A minibinder against the bacterial ribonuclease VapC

The surface of ribonuclease VapC that this binder covers is mostly helical. It combines a patch of phenylalanines and leucines with a glycine-containing turn and several charged side chains. All structures and binding outcomes here are predictions, with no experiment behind them.

Target sequence: MGQGLTVEKPILVDTDILVDFLRGYGKAVAFINRHSARIVLSSIVVAELYSGVKGNAEEAALDSFISLFRVLPVTGKIAKTGGLYKRDYGKSHGVGLAGTILAATAEAEDADLKTFNAKHYPMLKGIRPAYKK

Starting binder, 93 residues: MNFNKLLLAQLKWWMTMGLPKSLKRKIRRLMRKVRRLGRKGGRMGAILLKKKYNKKVDKLAKMELGQVEMIDKLVDGGEEAVEEAEEALEEMQ

The two are predicted to dock like this:
């Protein structure tokens, strides 16, 4: 049994990082491979990925990829928090509803959100990209 | 998470891209090798592949067609390491 059972924070990745990984962008591949045990996906990010699928082959490949991760639900509480964030920050910071629900998910799960759009998320502390593009 | 599965998922996605047929043939062959390594090497094969792959990939800014060739070489090296370990265990019997 480990000392104090240190549970590392989940890493919640934004859609762009997953797209970079699938395309084989080296820094994204290295990041995902290095941290794969901590990576969790939001249902909103999963929806964004599937919205871009062009046919049955892509859908099947995406199914295989998504199956490797725990997918976090959008609970009623997360939806409420995300909606209120959209009300408060949508206009001023340019964040859409999918983004504010992602932020609410990160908060509810005490997860490290990795995104290149840090200025969309003034409600979160310490937002950093997974790698420099 | 099984790192061979993550690599297979990436290669499966690459097969959906508009790549030349000769490259797709190499990707399919690589997928078979990665599946074989997972059966034969188990956790050790996955660890070796992860270590070598990460060390090399940090040098790439974008996906390169050469990544397929690089991954193929790393998988072959992992298979050789597993085979050497199996031979050593058999000699101890």
């Amino acid at each position: 049994m480990g000392q104090g059972l240190t549970v590392e924070k989940p890493i919640l990745v934004d859609t762009d990082i997953l797209v970079d990984f699938l395309r084989g962008y080296g820094k994204a591949v290295a990041f995902i491979n290095r941290h794969s045990a901590r990576i969790v996906l939001s249902s909103i990010v999963v929806a964004e990925l599937y919205s871009g699928v062009k046919g049955n082959a892509e859908e099947a490949a995406l199914d295989s990829f998504i199956s490797l991760f725990r997918v976090l639900p959008v609970t009623g509480k997360i939806a409420k928090t995300g909606g209120l964030y959209k009300r408060d920050y949508g206009k001023s910071h340019g964040v859409g509803l999918a983004g504010t629900i992602l932020a609410a998910t990160a908060e509810a799960e005490d997860a490290d959100l990795k995104t290149f759009n840090a200025k969309h998320y003034p409600m979160l502390k310490g937002i950093r990209p997974a790698y420099k593009k | 998470m099984n790192f061979n599965k993550l690599l297979l998922a990436q290669l499966k996605w690459w097969m959906t891209m508009g790549l030349p047929k000769s490259l797709k043939r190499k990707i399919r062959r690589l997928m078979r090798k990665v599946r074989r390594l997972g059966r034969k090497g188990g956790r050790m094969g996955a660890i070796l592949l992860k270590k070598k792959y990460n060390k090399k990939v940090d040098k790439l800014a974008k996906m390169e067609l050469g990544q397929v060739e690089m991954i193929d070489k790393l998988v072959d090296g992992g298979e050789e390491a597993v085979e050497e370990a199996e031979e050593a265990l058999e000699e101890m019997q």

Binder helix 1 lies across target F21, L22, F65 and L68, helix 3 meets target V29 and A30, and helix 4 reaches target G24. Each trial mutates the parent, the best design so far, and its mutations are discarded unless it becomes the new parent.

Trial 1. The mutant L6V+M63Y is classed as strongly affinity-reducing in prediction. Binder L6 nestles among target F21, I32, N33, F65 and L68, whereas binder M63 only grazes the surface. The shorter valine may underfill that hydrophobic site, but the mutant cannot be placed reliably, so its contacts are unknown.

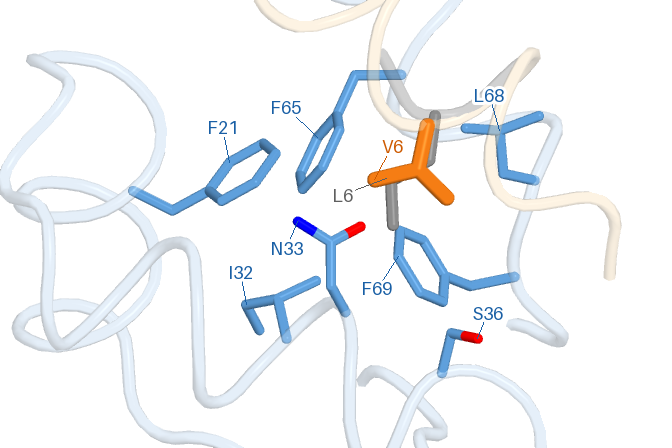
L6V beside target F21, I32, F65 and L68, with the old side chain gray, the new one orange and target residues blue. Here and below, any dashes link polar atoms that lie close in one sampled model; the description keeps to bonds found in a majority of the models.

Trial 2. With K12R+Y53R+A61L, the binder is predicted to bind less tightly. Binder R12 loses the lysine's hydrogen bond to target S64, and binder R53 gives up the tyrosine's contact with target V29. The new leucine reaches target G24, but binder W14 and Q67 lose their contacts there, suggesting crowding at the turn.

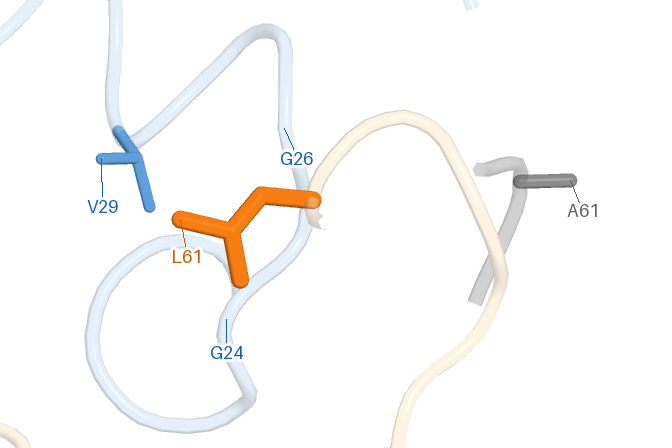
A61L near target G24, G26 and V29, with the old binder laid onto the new pose.

Trial 3. A9L+N54D is likely a major setback. Binder A9 rests against target F65, and binder N54 skims target A30, N33 and R34. No dependable arrangement emerges for the mutant, though leucine may be too bulky where alanine lets the helices approach closely.

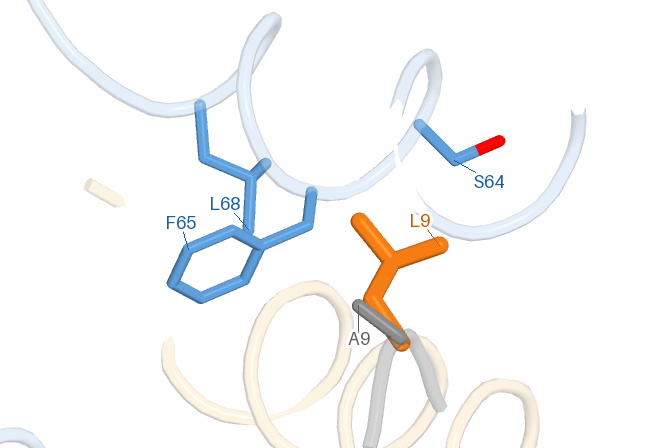
A9L beside target S64, F65 and L68.

Trial 4. F3T+W14E+Q67T modifies the binder, and its predicted affinity falls sharply. In the parent, F3 leans on target N33, while W14 and Q67 hydrogen-bond to the target backbone at L22 and G24, respectively. Removing two aromatic rings plausibly costs packing, but the mutant's placement is too uncertain to tell.

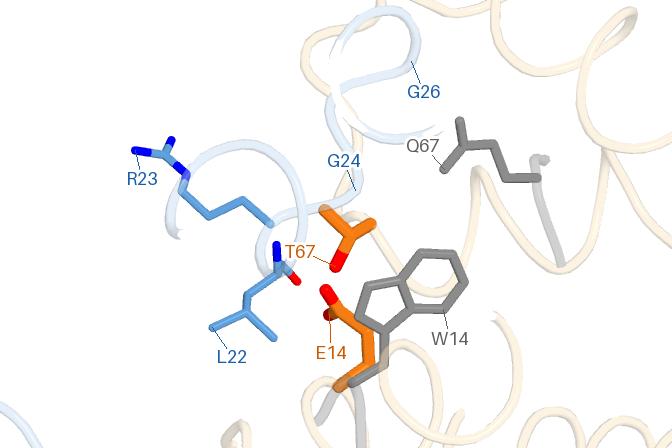
W14E+Q67T near target L22, R23 and G24.

Trial 5. The mutant M1Y+K5Y+W13M is classed as strongly affinity-enhancing in prediction. Binder Y1 trades methionine's packing for a hydrogen bond to target S36, and binder Y5 only brushes target L68, where lysine packed. Binder M13 keeps the tryptophan's partners, target L22, E58 and A61, and adds L62. Elsewhere, binder N54 gains a hydrogen bond to target N33. No single mutation can be credited, and all three pass into the new parent.

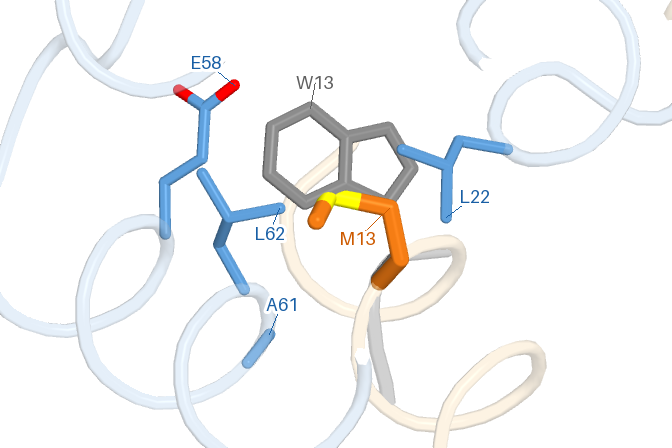
W13M among target L22, E58, A61 and L62.

Trial 6. With L6M+Q10F+A61Q, the binder is expected to bind much less tightly. Binder residue 6 leaves target F21 and F65 for S36 and F69. The phenylalanine side chain cannot make glutamine's hydrogen bond to the target F21 backbone, and binder N54 loses its bond too. These losses apparently outweigh binder Q61's added contact with target A30.

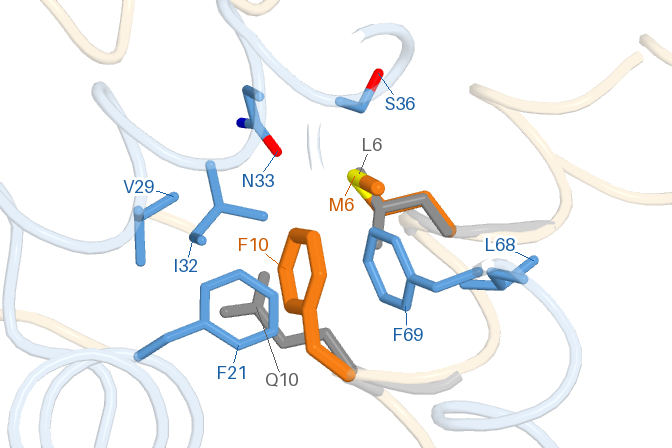
L6M+Q10F near target F21, S36, L68 and F69.

Trial 7. Y1P+Y5K is likely a large step backward. Both new residues lie against target L68, and proline also meets target S36 and F69, but the hydrogen bond to S36 disappears. Binder M70 also leaves target G26. Added packing at this edge evidently does not guarantee a better design.

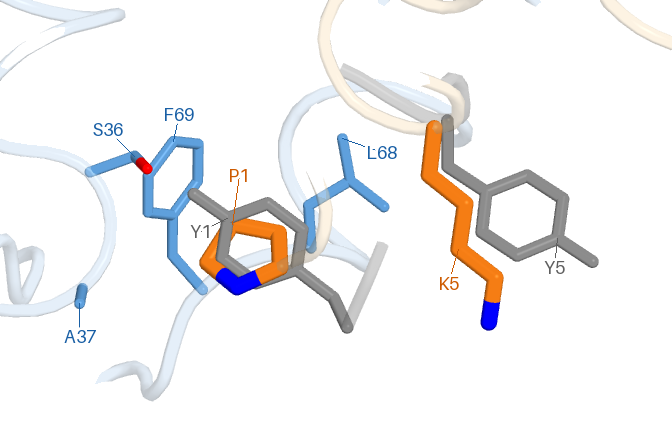
Y1P+Y5K beside target S36, L68 and F69.

Trial 8. Y1Q+M13W alters the binder, and its computed affinity rises. Binder Q1 gives up the bond to target S36 and only skims target A37 and L68. The restored tryptophan covers target L22, E58 and A61, without methionine's contact to L62. The contacts do not explain the gain, although the broad ring may fit this surface better. This design becomes the parent.

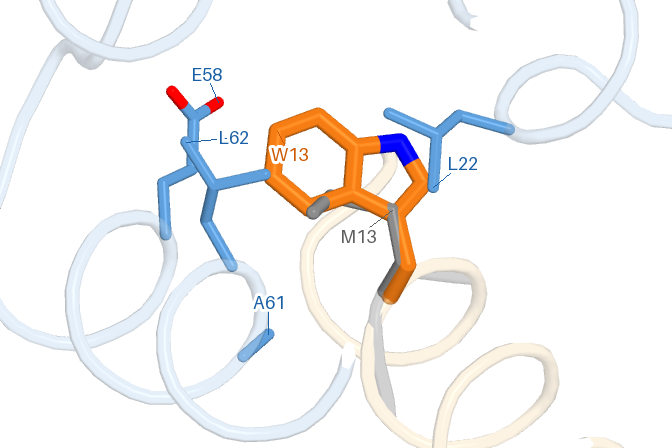
M13W among target L22, E58, A61 and L62.

Trial 9. The mutant Y5K+Q67E+A85V is classed as roughly affinity-neutral in prediction. Binder K5 settles against target L68, and binder E67 replaces a hydrogen bond to the target R23 backbone with a salt bridge to that residue, perhaps an even trade. Binder position 85 makes no lasting contact either way. The parent stays.

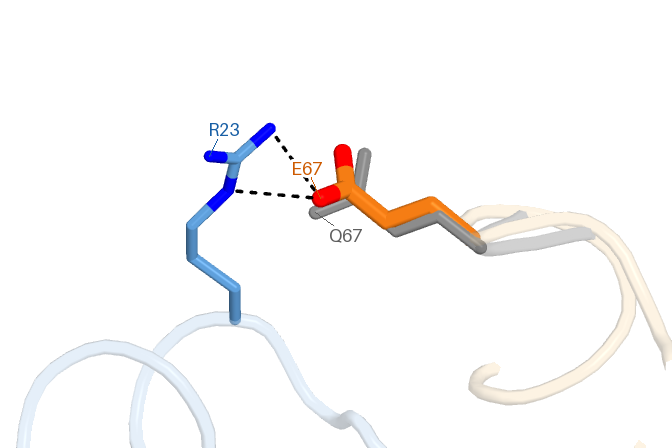
Q67E beside target R23.

Trial 10. With Q1L+A9L, the modelled binder holds the target less tightly. Binder L1 adds packing against target S36 and L68. Binder L9 meets target L68 in place of F65, and binder L6 also loses F65, as though the larger side chain props the helix away from that ring.

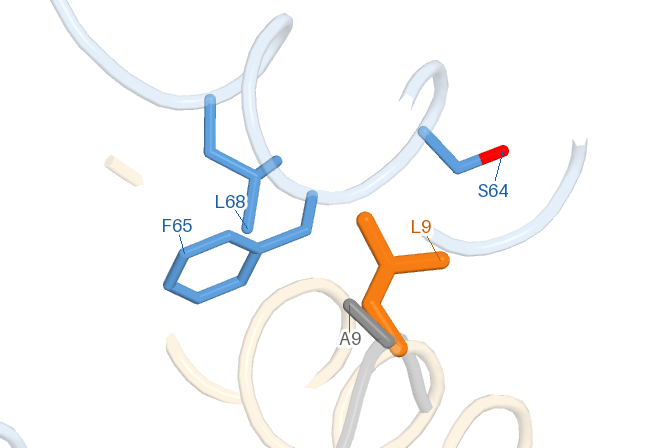
A9L against target S64, F65 and L68.

Trial 11. Q1M+W14F is likely a wash. Binder F14 still covers target G24 but lacks the ring NH with which tryptophan can bond to the target L22 backbone. New packing may compensate: binder M1 meets target S36, L68 and F69, and binder L74 meets target G24 and V29. The parent is unchanged.

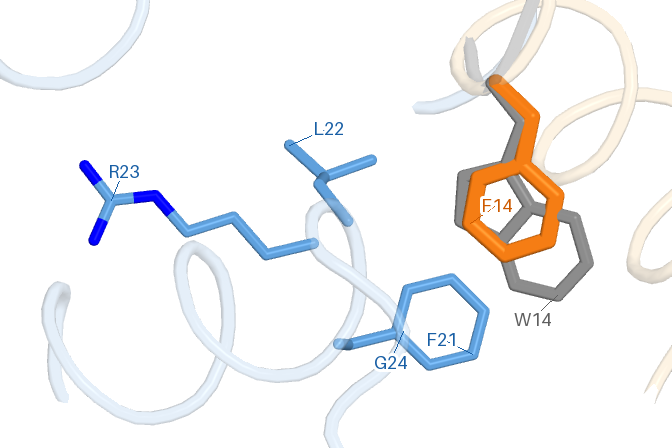
W14F near target L22, R23 and G24.

Trial 12. W14Y+V57R+A61Q modifies the binder, and its predicted affinity drops steeply. Binder Y14 loses the backbone bond to target L22, and binder Q61 loses alanine's contact with target K27. Binder R57 still lies on target V29 and A30 but brings positive charge near target R34, probably causing repulsion. Binder N54 loses its bond to target N33.

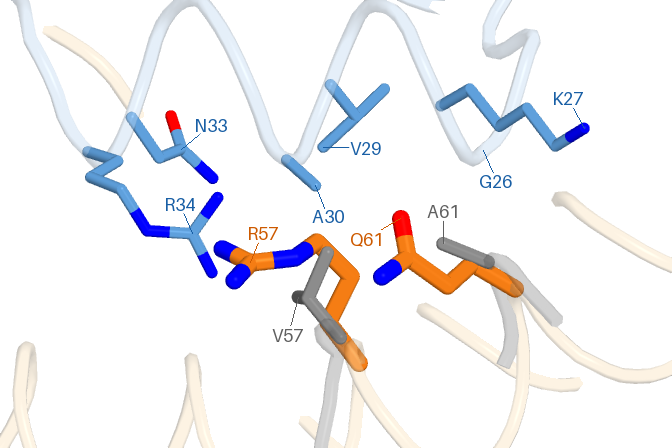
V57R+A61Q near target K27, V29, A30 and R34.

Trial 13. The mutant Q1L+A9I+D58Q is classed as affinity-reducing in prediction. Binder L1 and I9 gain packing against target L68, but binder L6 loses target I32 and F65, again suggesting too much bulk at position 9. Neutral binder Q58 also forfeits the aspartate's salt bridge with target R34.

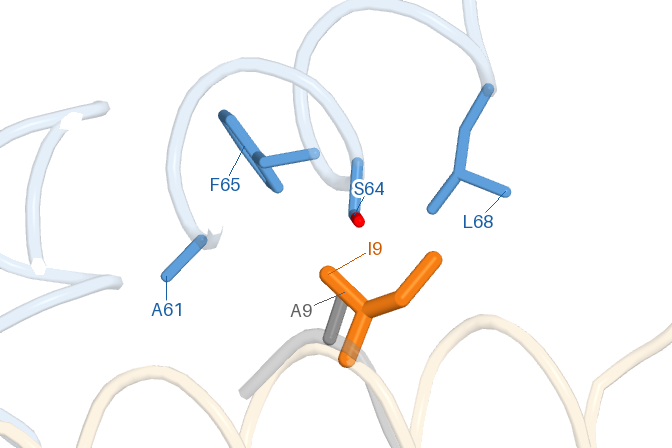
A9I against target S64, F65 and L68.

Trial 14. With Q10W+K12T, the binder is predicted to bind more weakly. The parent's Q10 bonds to the target backbone at both F21 and L22, while tryptophan keeps only the F21 bond and adds contact with target V29. Binder T12 settles on target A61. Binder L6, however, loses target F21 and I32, and binder N54 loses its bond, possibly because the large ring displaces its neighbours.

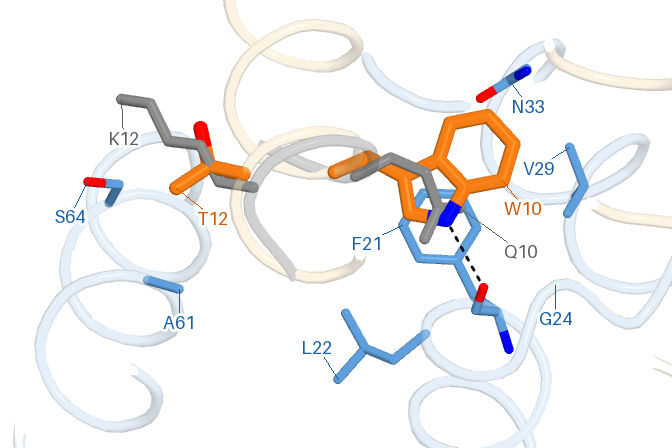
Q10W+K12T near target F21, L22, V29 and A61.

Trial 15. Q10N+T16Y+I71D is likely a severe setback. Binder N10 still touches target F21 but makes neither backbone bond, presumably because asparagine is too short. Binder Y16 exchanges target E58 for A61, and binder D71, like the isoleucine, only grazes target R23 and G24. Binder Q1 and W13 gain bonds to the target backbone, while binder N54 loses its bond to target N33.

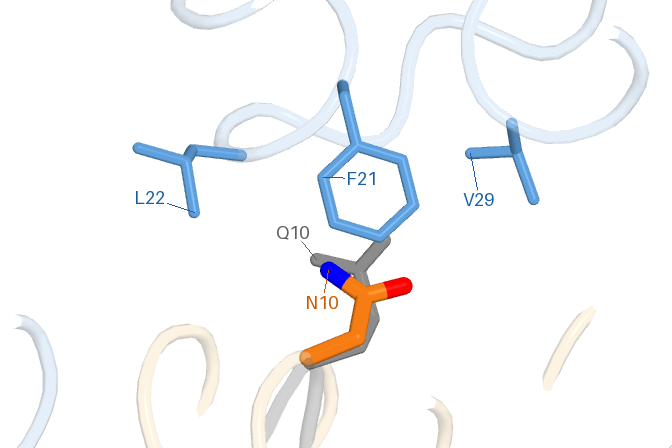
Q10N beside target F21, L22 and V29.

Trial 16. M17G+V57R alters the binder, and its computed affinity falls far. Glycine removes a light contact with target L22 and R23 and may loosen the binder's loop. Arginine retains valine's contacts with target V29 and A30, yet binder N54 loses its bond and binder A9 leaves target S64, hinting at a shifted fit.

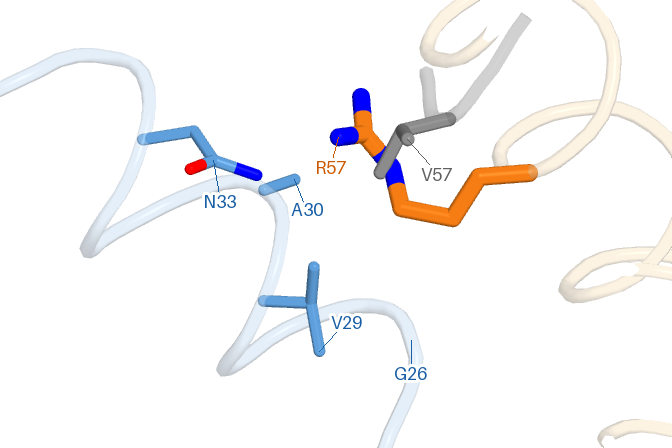
V57R near target V29, A30 and N33.

The best design comes from trial 8. It differs from the start only by M1Q+K5Y and is predicted to be far better.

Final binder: QNFNYLLLAQLKWWMTMGLPKSLKRKIRRLMRKVRRLGRKGGRMGAILLKKKYNKKVDKLAKMELGQVEMIDKLVDGGEEAVEEAEEALEEMQ

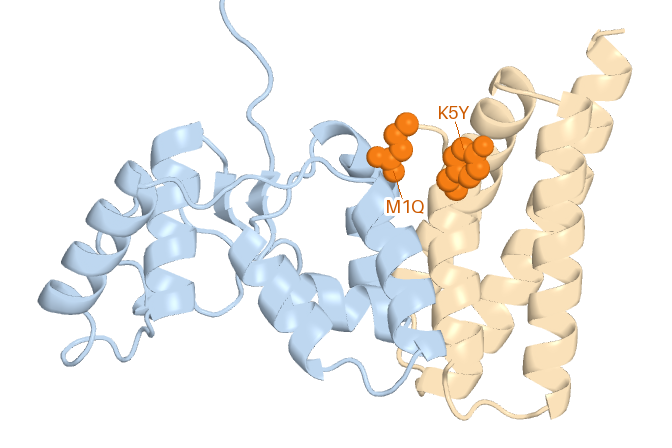
The final complex, with the target pale blue, the binder pale orange and the M1Q+K5Y side chains as orange spheres.

The predictions favor a binder anchored by helix 1, although mutations always came in groups, so individual preferences remain inferences. Binder position 6 suits leucine, against target F21, I32, F65 and L68, with a small alanine nearby at 9. Binder position 10 suits glutamine, long enough to bond to the target backbone at F21 and L22. Binder 13 takes a large hydrophobic side chain, and 14 takes tryptophan or perhaps phenylalanine. Binder Q1 and Y5 accompany the overall gain, but their light contacts do not explain it, and each is reverted in a neutral trial.

On helix 3, the favored binder keeps compact V57 and A61, pairs D58 with target R34, and bonds N54 to target N33. On helix 4, binder M70 covers target G26, and glutamine or glutamate at binder 67 engages target R23. The predictions disfavor proline at binder position 1, bulk at 9 or 61, replacement of Q10, and arginine at 57. Every trial that parts binder L6 from target F65, or breaks the bond from binder N54 to target N33, is predicted to fare worse.